Scientist: The target is an integrase zinc-binding domain-containing protein from Sesamum, possibly just one domain of it: MTLSWTTPIVRFLREGTLPKDFKEARKMKIRSAWFVLIDGDLYKRGFSSPLLKCLNPDKVEYVLREIHEGSCGNHFGARSLSKKVLRQGYYWPTMIKDASALVRKCAPC

The starting design is a 72-residue minibinder: DDDDDDEEEKQLMRLFEELMRLEKQMREAFKRGDDEAAEEFAEKLFQLEMEFFARFEKFFEDDEFAFAVLNQ

Folding the sequences together gives this model.
């Protein structure tokens, strides 16, 4: 599918497209202020890392599994996994929830 | 509702301000060569940043409901 959580943000940043509802338009403006397009790729502004590459759903499971299994020594807990994801420079809205779900499915964890 | 959204915006602004303060403290500690302080600020910053992300995304949760209704 071509639509993802990034679609309305990218559309706003490129074209100024907003929801018709005034309150939702304001929320989109506030949300989008935290993002920037660099060479066609969407990044979120961070604090621990200045820019975080936004992942669409098709890459999330692969990247999350690689970080969890590829970390030295281990299958860390969900909070530690989320920290590693941010340290690697990635972001998506459900990353904390997805990290928790992956850890719950992991038998050694 | 409008009152709930305004309160969530205020809470997000408070977290944003604290994140900016911690980032400044971390940056200043690195600049003066105090690596231990910089690492302590970096850890606090990372913890608060995760809270901010969670609340940030919750703030947009109502958008998905409204979007689904409007696209019936």
């Amino acid at each position: 599918m071509t639509l993802s959580w990034t679609t309305p943000i990218v559309r706003f940043l490129r074209e100024g497209t907003l929801p018709k509802d005034f309150k939702e338009a304001r929320k989109m403006k506030i949300r989008s202020a935290w993002f920037v397009l660099i060479d066609g790729d969407l990044y979120k502004r961070g604090f621990s890392s200045p820019l975080l590459k936004c992942l669409n759903p098709d890459k999330v499971e692969y990247v999350l599994r690689e970080i969890h299994e590829g970390s030295c020594g281990n299958h860390f807990g969900a909070r530690s996994l989320s920290k590693k994801v941010l340290r690697q420079g990635y972001y998506w809205p459900t990353m904390i929830k997805d990290a928790s779900a992956l850890v719950r499915k992991c038998a050694p964890c | 509702d409008d009152d709930d959204d305004d309160e969530e915006e205020k809470q997000l602004m408070r977290l944003f301000e604290e994140l900016m303060r911690l980032e400044k403290q971390m940056r200043e500690a690195f600049k003066r060569g105090d690596d231990e302080a910089a690492e302590e600020f970096a850890e606090k910053l990372f913890q608060l940043e995760m809270e901010f992300f969670a609340r940030f995304e919750k703030f947009f949760e109502d958008d998905e409901f409204a979007f689904a209704v409007l696209n019936q």

What is the site like?

Colleague: It mixes the target's aromatic and aliphatic residues, including Trp34, Phe47, Leu86 and Tyr91, with basic ones such as Lys27, Arg31, Lys44, Lys83 and Arg87. The binder meets it with its first two helices. All structures and binding changes here come from computer prediction, with nothing measured.

Scientist: The first step takes Phe56 to Gln, in the binder's second helix. The phenylalanine rests against target Arg31 and Trp34. What happens?

Colleague: The modelled interaction gets stronger, making this the current lead. Gln56 still lies against Trp34 and adds a hydrogen bond to target Lys44. An amide probably suits a spot where an aromatic surface borders a charged group.

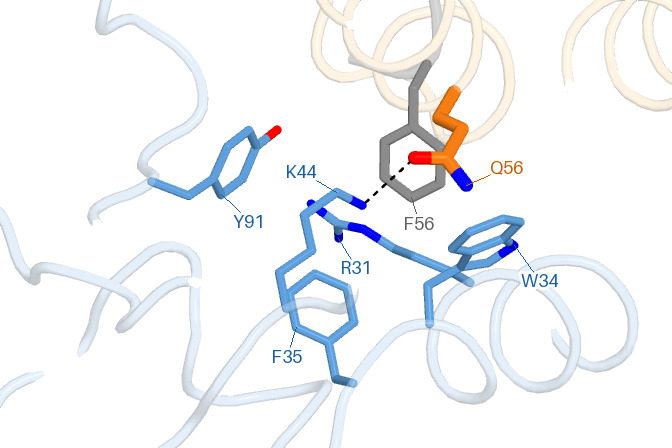
Phe56 to Gln near target Arg31, Trp34 and Lys44, with the old side chain gray, the new one orange and target residues blue. The close-ups each come from a single predicted structure, whose polar contacts are dashed; the text goes by what most predictions agree on, which may be fewer bonds.

Scientist: Next are Ala42 to Leu in the second helix and Leu70 to Tyr in the third. Neither original residue has a steady target contact.

Colleague: The pair comes out ahead in the prediction, and both are carried forward. Leu42 reaches target Ser48, and binder Glu43 gains a salt bridge to target Arg87, while Tyr70 makes no lasting contact. The longer leucine may extend the interface, but neither substitution is tested alone.

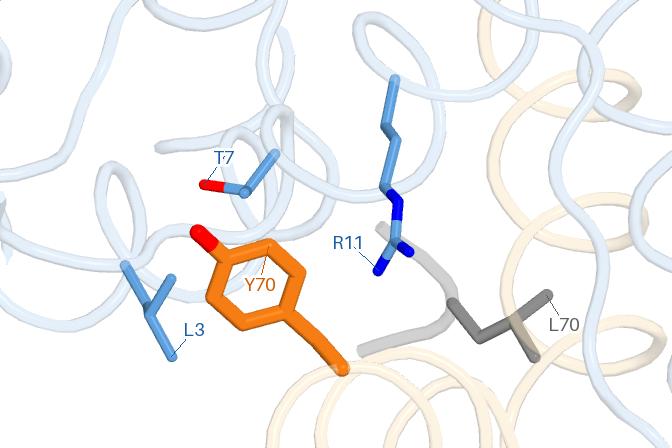
Leu70 to Tyr, with the old binder overlaid on the new pose, and target Leu3, Thr7 and Arg11.

Scientist: What about Met26 to Phe with Gln56 back to Phe? Met26, in the first helix, grazes target Phe47, and Gln56 contacts Trp34 and Lys44.

Colleague: That falls far behind in the prediction. Phe26 has no steady contact. Phe56 touches target Arg31, Trp34, Phe35 and Lys44 but cannot hydrogen-bond, and the binder's Asp5 and Phe59 let go of target Lys27. Losing the amide plausibly hurts, in line with the first step, though Phe26 may contribute.

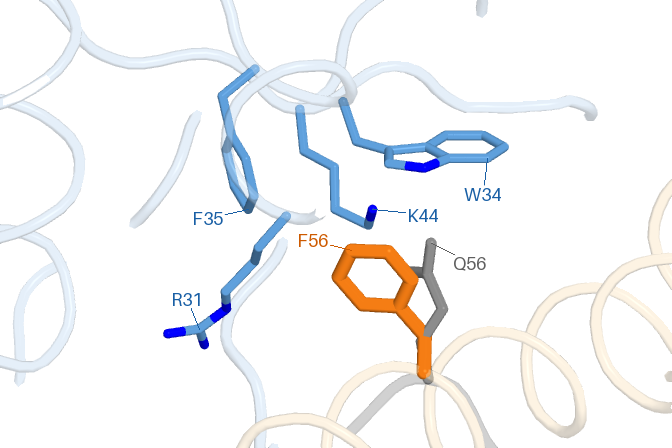
Gln56 to Phe beside target Arg31, Trp34, Phe35 and Lys44.

Scientist: Then Phe52 to Met and Val69 to Ile. Binder Phe52 sits against target Trp34 and Phe47, while Val69, in the third helix, has no regular partner.

Colleague: The modelled interaction gets weaker. Met52 keeps Trp34 but loses Phe47, and Ile69 only brushes target Ser4. A flexible chain may span two aromatics less well than a ring does, although the substitutions can't be separated here.

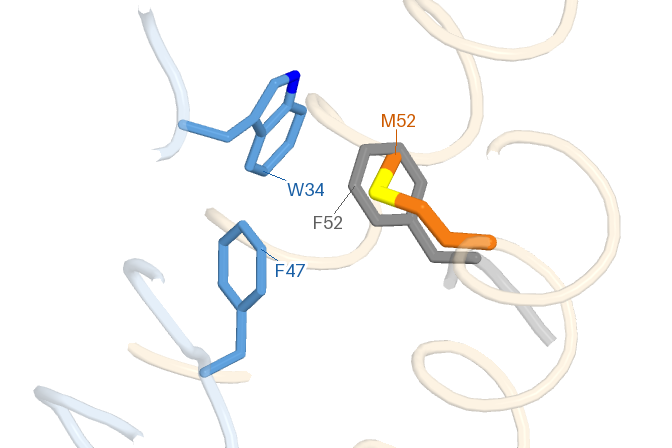
Phe52 to Met with target Trp34 and Phe47.

Scientist: And Phe53 to Tyr with Asn71 to Thr? Phe53 nestles among target Lys44, Leu52, Leu86 and Tyr91, and Asn71 has no stable contact.

Colleague: This variant comes out behind in the prediction. Tyr53 keeps the same neighbours, and Thr71 remains free of the target, so the contacts don't explain it. A hydroxyl might be awkward in that largely hydrophobic pocket.

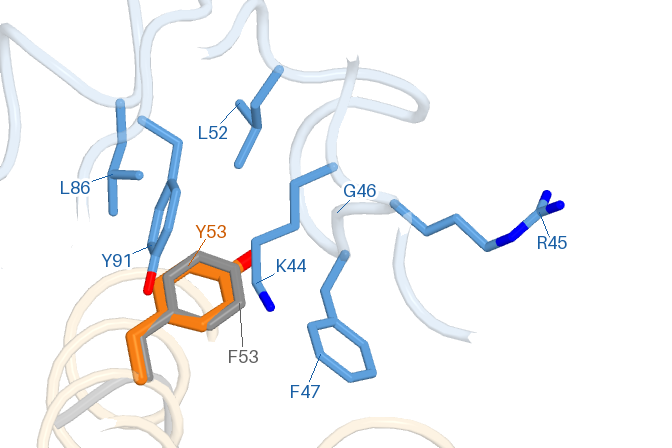
Phe53 to Tyr among target Lys44, Leu52, Leu86 and Tyr91.

Scientist: How does Val69 to Thr fare alone, given that the valine doesn't engage the target?

Colleague: The modelled interaction weakens. Thr69 doesn't engage it either, leaving no visible cause. Since this position can matter by itself, Ile69 could have contributed to the earlier loss with Met52.

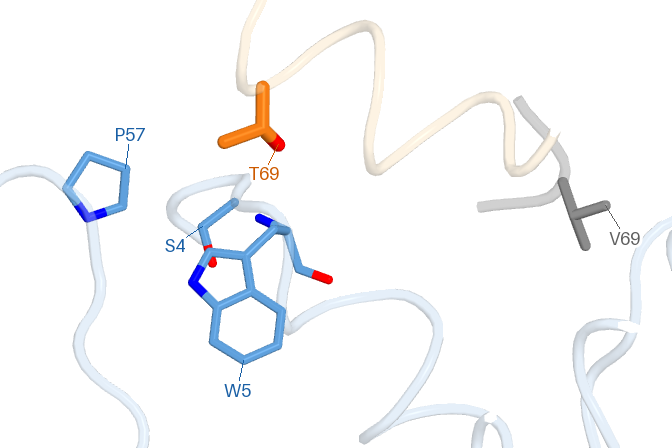
Val69 to Thr, with the old binder overlaid on the new pose, and target Ser4, Trp5 and Pro57.

Scientist: Now Phe52 to Val, changing only the residue that spans target Trp34 and Phe47.

Colleague: It ends up behind the current lead in the prediction. Val52 holds neither aromatic, and binder Glu43 loses its salt bridge to target Arg87. Together with the methionine variant, this suggests the position needs the reach and breadth of a ring.

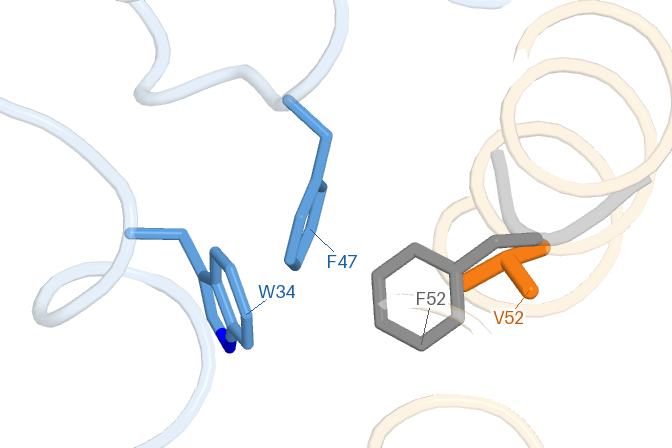
Phe52 to Val with target Trp34 and Phe47.

Scientist: What of Glu57 to Gly, in the second helix? The glutamate forms a salt bridge with target Arg31, hydrogen-bonds to Tyr91 and leans on Tyr91 and Pro93.

Colleague: The modelled interaction is weaker. Gly57 retains none of those contacts, and a few others drop away elsewhere. The likely cost is a carboxylate well placed between two hydrogen-bond donors, and glycine also tends to destabilize helices.

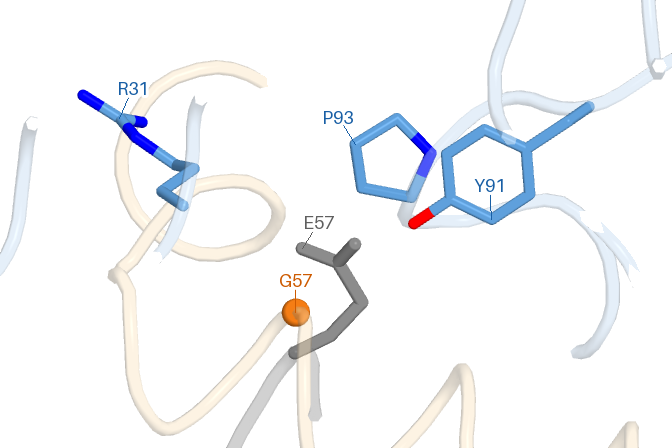
Glu57 to Gly near target Arg31, Tyr91 and Pro93.

Scientist: The next step pairs Leu19 to Phe with Phe53 to Leu. Leu19 touches target Phe47 from the first helix, and Phe53 occupies the pocket by target Leu86 and Tyr91.

Colleague: The prediction puts it far behind. Leu53 keeps Leu86 and Tyr91 but no longer reaches target Lys44 or Leu52. Phe19 still touches Phe47, while binder Met20 loses it. An underfilled pocket, crowding around Phe47, or both could be responsible.

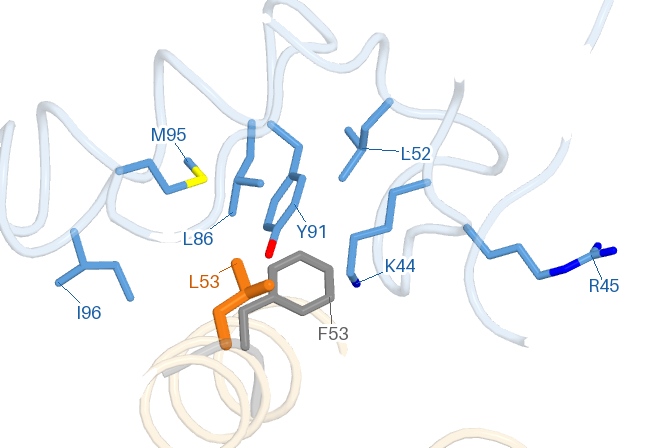
Phe53 to Leu with target Lys44, Leu52, Leu86 and Tyr91.

Scientist: And Phe67 to Met, at a third-helix position with no steady target contact?

Colleague: The modelled interaction is essentially unchanged, so the current lead stays. Met67 finds no lasting partner either, and the interface seems indifferent to this swap.

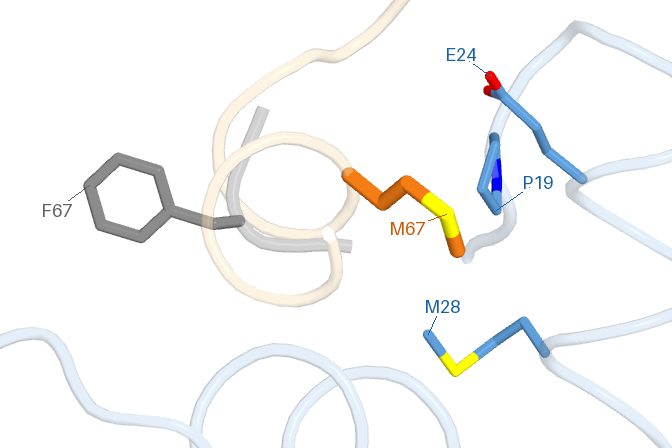
Phe67 to Met, with the old binder overlaid on the new pose, and target Pro19, Glu24 and Met28.

Scientist: Then come Asp2 to Asn and Asp63 to Glu. Asp2, at the start of the first helix, has a salt bridge to target Lys23, and Asp63, in a loop, skims target Met28.

Colleague: Together they come out behind in the prediction. Neutral Asn2 only grazes Lys23, and Glu63 has no steady contact. The missing charge pair may matter, but so may the altered loop.

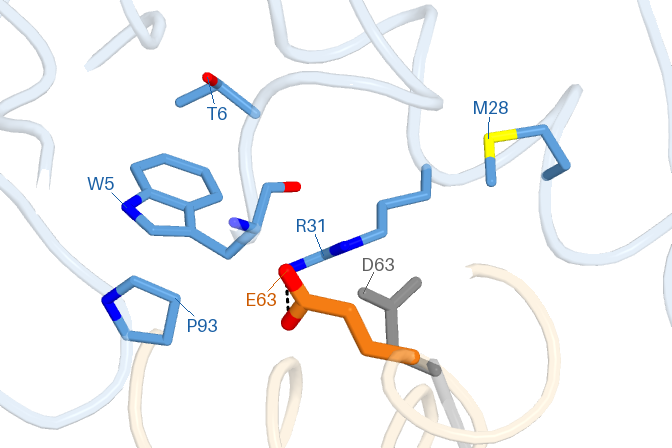
Asp63 to Glu near target Met28, Arg31 and Pro93.

Scientist: What about Phe16 to Ile with Phe59 to Lys? Phe16, in the first helix, lies against target Trp34 and Phe47. Phe59, in the second, rests on target Lys27 and makes a backbone hydrogen bond to it.

Colleague: The modelled interaction gets much weaker. Ile16 hardly reaches Phe47, Lys59 loses Lys27, and the pose shifts, costing Gln56 its contact with Trp34 and Glu57 its hydrogen bond to Tyr91. Lost aromatic packing and repulsion between the lysines are both plausible reasons.

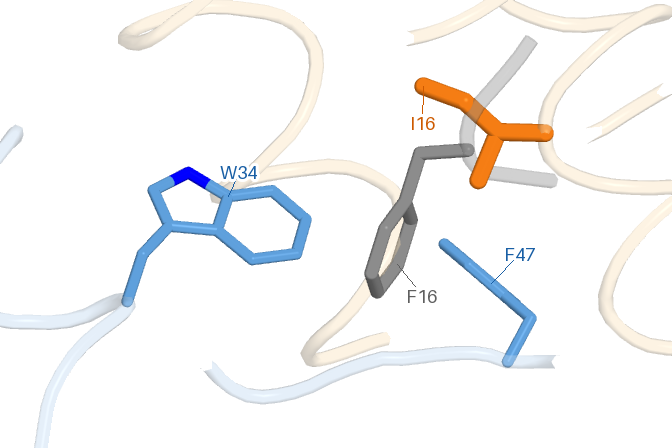
Phe16 to Ile with target Trp34 and Phe47.

Scientist: Suppose the only substitution is Asp63 to Ser, at the loop position that skims target Met28.

Colleague: That lands behind in the prediction. Ser63 just brushes target Glu24, and binder Phe59 loses its backbone hydrogen bond to Lys27. Glutamate kept the charge and was also in a losing variant, so aspartate's particular geometry may help shape the loop.

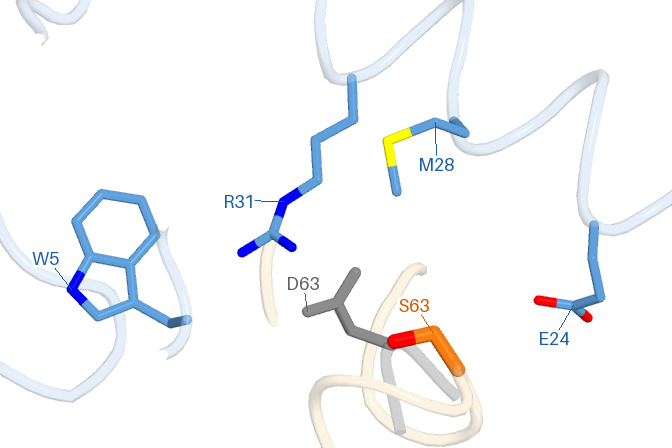
Asp63 to Ser near target Glu24, Met28 and Arg31.

Scientist: Now Leu45 to Ile and Phe46 to Leu, in the second helix. Leu45 touches target Phe47, and Phe46 lies across target Ser48, Lys83, Leu86 and Arg87.

Colleague: The modelled interaction gets stronger, and this becomes the current lead. Leu46 keeps the same partners, and Ile45 adds Ser48. The pose shifts, so that binder Glu39 pairs with target Arg87 and Met50 reaches target Arg79, while Asp2 and Asp5 lose their salt bridges and Phe59 its backbone hydrogen bond. The reshaped pair may seat the helix better, though neither can be credited alone.

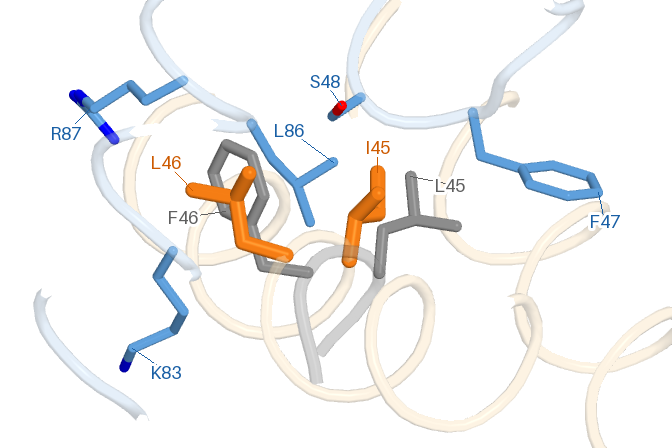
Phe46 to Leu and Leu45 to Ile with target Phe47, Ser48, Lys83, Leu86 and Arg87.

Scientist: How about Gln56 to Ala with Glu61 to Thr? Gln56 contacts target Trp34 and Lys44, and Glu61, in the loop, forms a salt bridge with target Lys27.

Colleague: The design drops far behind in the prediction. Neither new residue holds on to the target. Removing both polar links, along with the packing on Trp34, probably explains it, in unknown proportions.

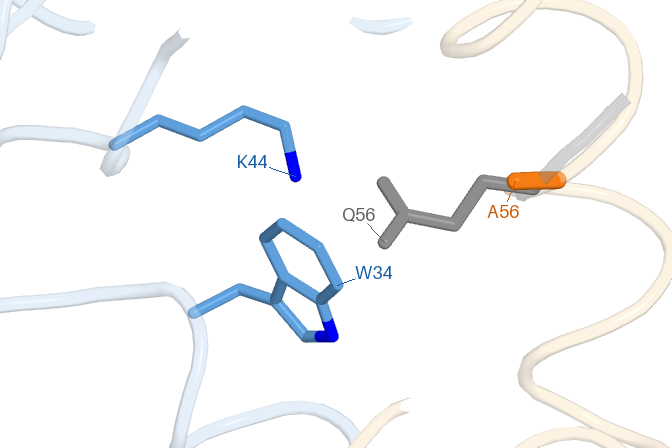
Gln56 to Ala with target Trp34 and Lys44.

Scientist: And Glu49 to His with Phe53 to Tyr? Glu49, in the second helix, lies against target Phe47 and Ser48, hydrogen-bonding to the backbone of both and to the serine side chain. Phe53 fills its pocket by Leu86 and Tyr91.

Colleague: The modelled interaction becomes far weaker, and the binder's placement is too uncertain to read contacts from. Tyr53 appeared earlier with a smaller loss, which casts suspicion on His49, though the backgrounds differ. Histidine would struggle to mimic a carboxylate accepting several hydrogen bonds.

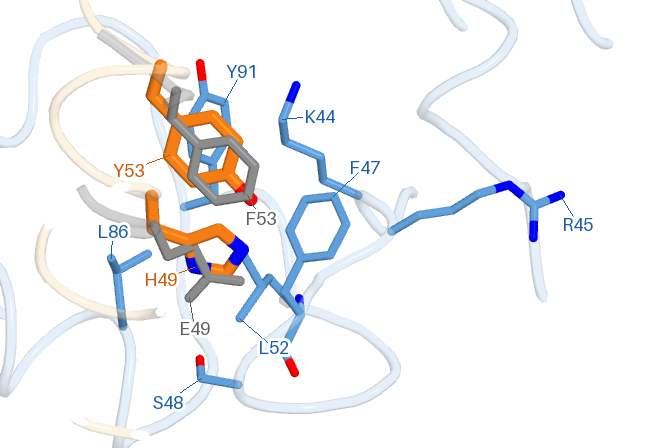
Phe53 to Tyr and Glu49 to His with target Phe47, Ser48, Leu86 and Tyr91.

Scientist: Which design is best overall?

Colleague: The one carrying Leu42, Ile45, Leu46, Gln56 and Tyr70. It comes out far ahead of the start in the prediction, with a confidently modelled interface: DDDDDDEEEKQLMRLFEELMRLEKQMREAFKRGDDEAAEEFLEKILQLEMEFFARQEKFFEDDEFAFAVYNQ

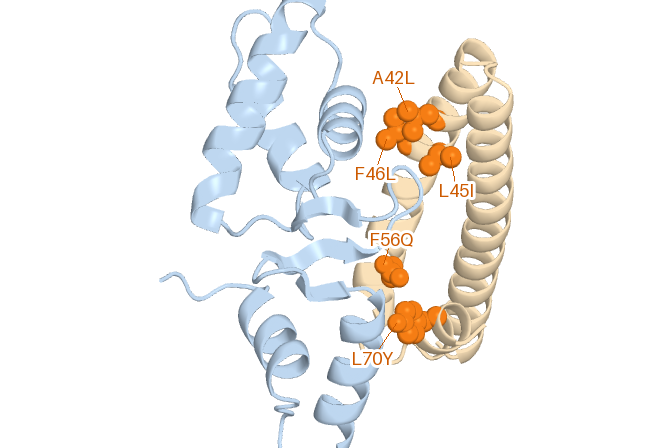
The final complex, with the target pale blue, the binder pale orange and side chains that differ from the start as orange spheres.

Scientist: So what does this target want from a binder?

Colleague: The predictions favor a hydrophobic core edged with well-placed polar groups, mostly on the second helix. That means phenylalanine at binder positions 16 and 52 against target Trp34 and Phe47, and at 53 in the pocket by Leu86 and Tyr91. Aliphatic side chains suit 42, 45 and 46, around target Ser48.

Among polar residues, they favor Gln56 for target Lys44, Glu49 for the Phe47 and Ser48 loop, and Glu57 for Arg31 and Tyr91. The binder's Glu39, Glu43 and Glu61 meet further basic residues at the edges. The evidence is most direct for 52, 56 and 57, which are each changed alone.

The predictions argue against shrinking the core aromatics, putting tyrosine at 53 or lysine at 59, and stripping out the polar contacts, although several of those warnings rest on paired substitutions. They also favor keeping Asp63 and Val69, where changes weaken modelled binding despite little or no target contact.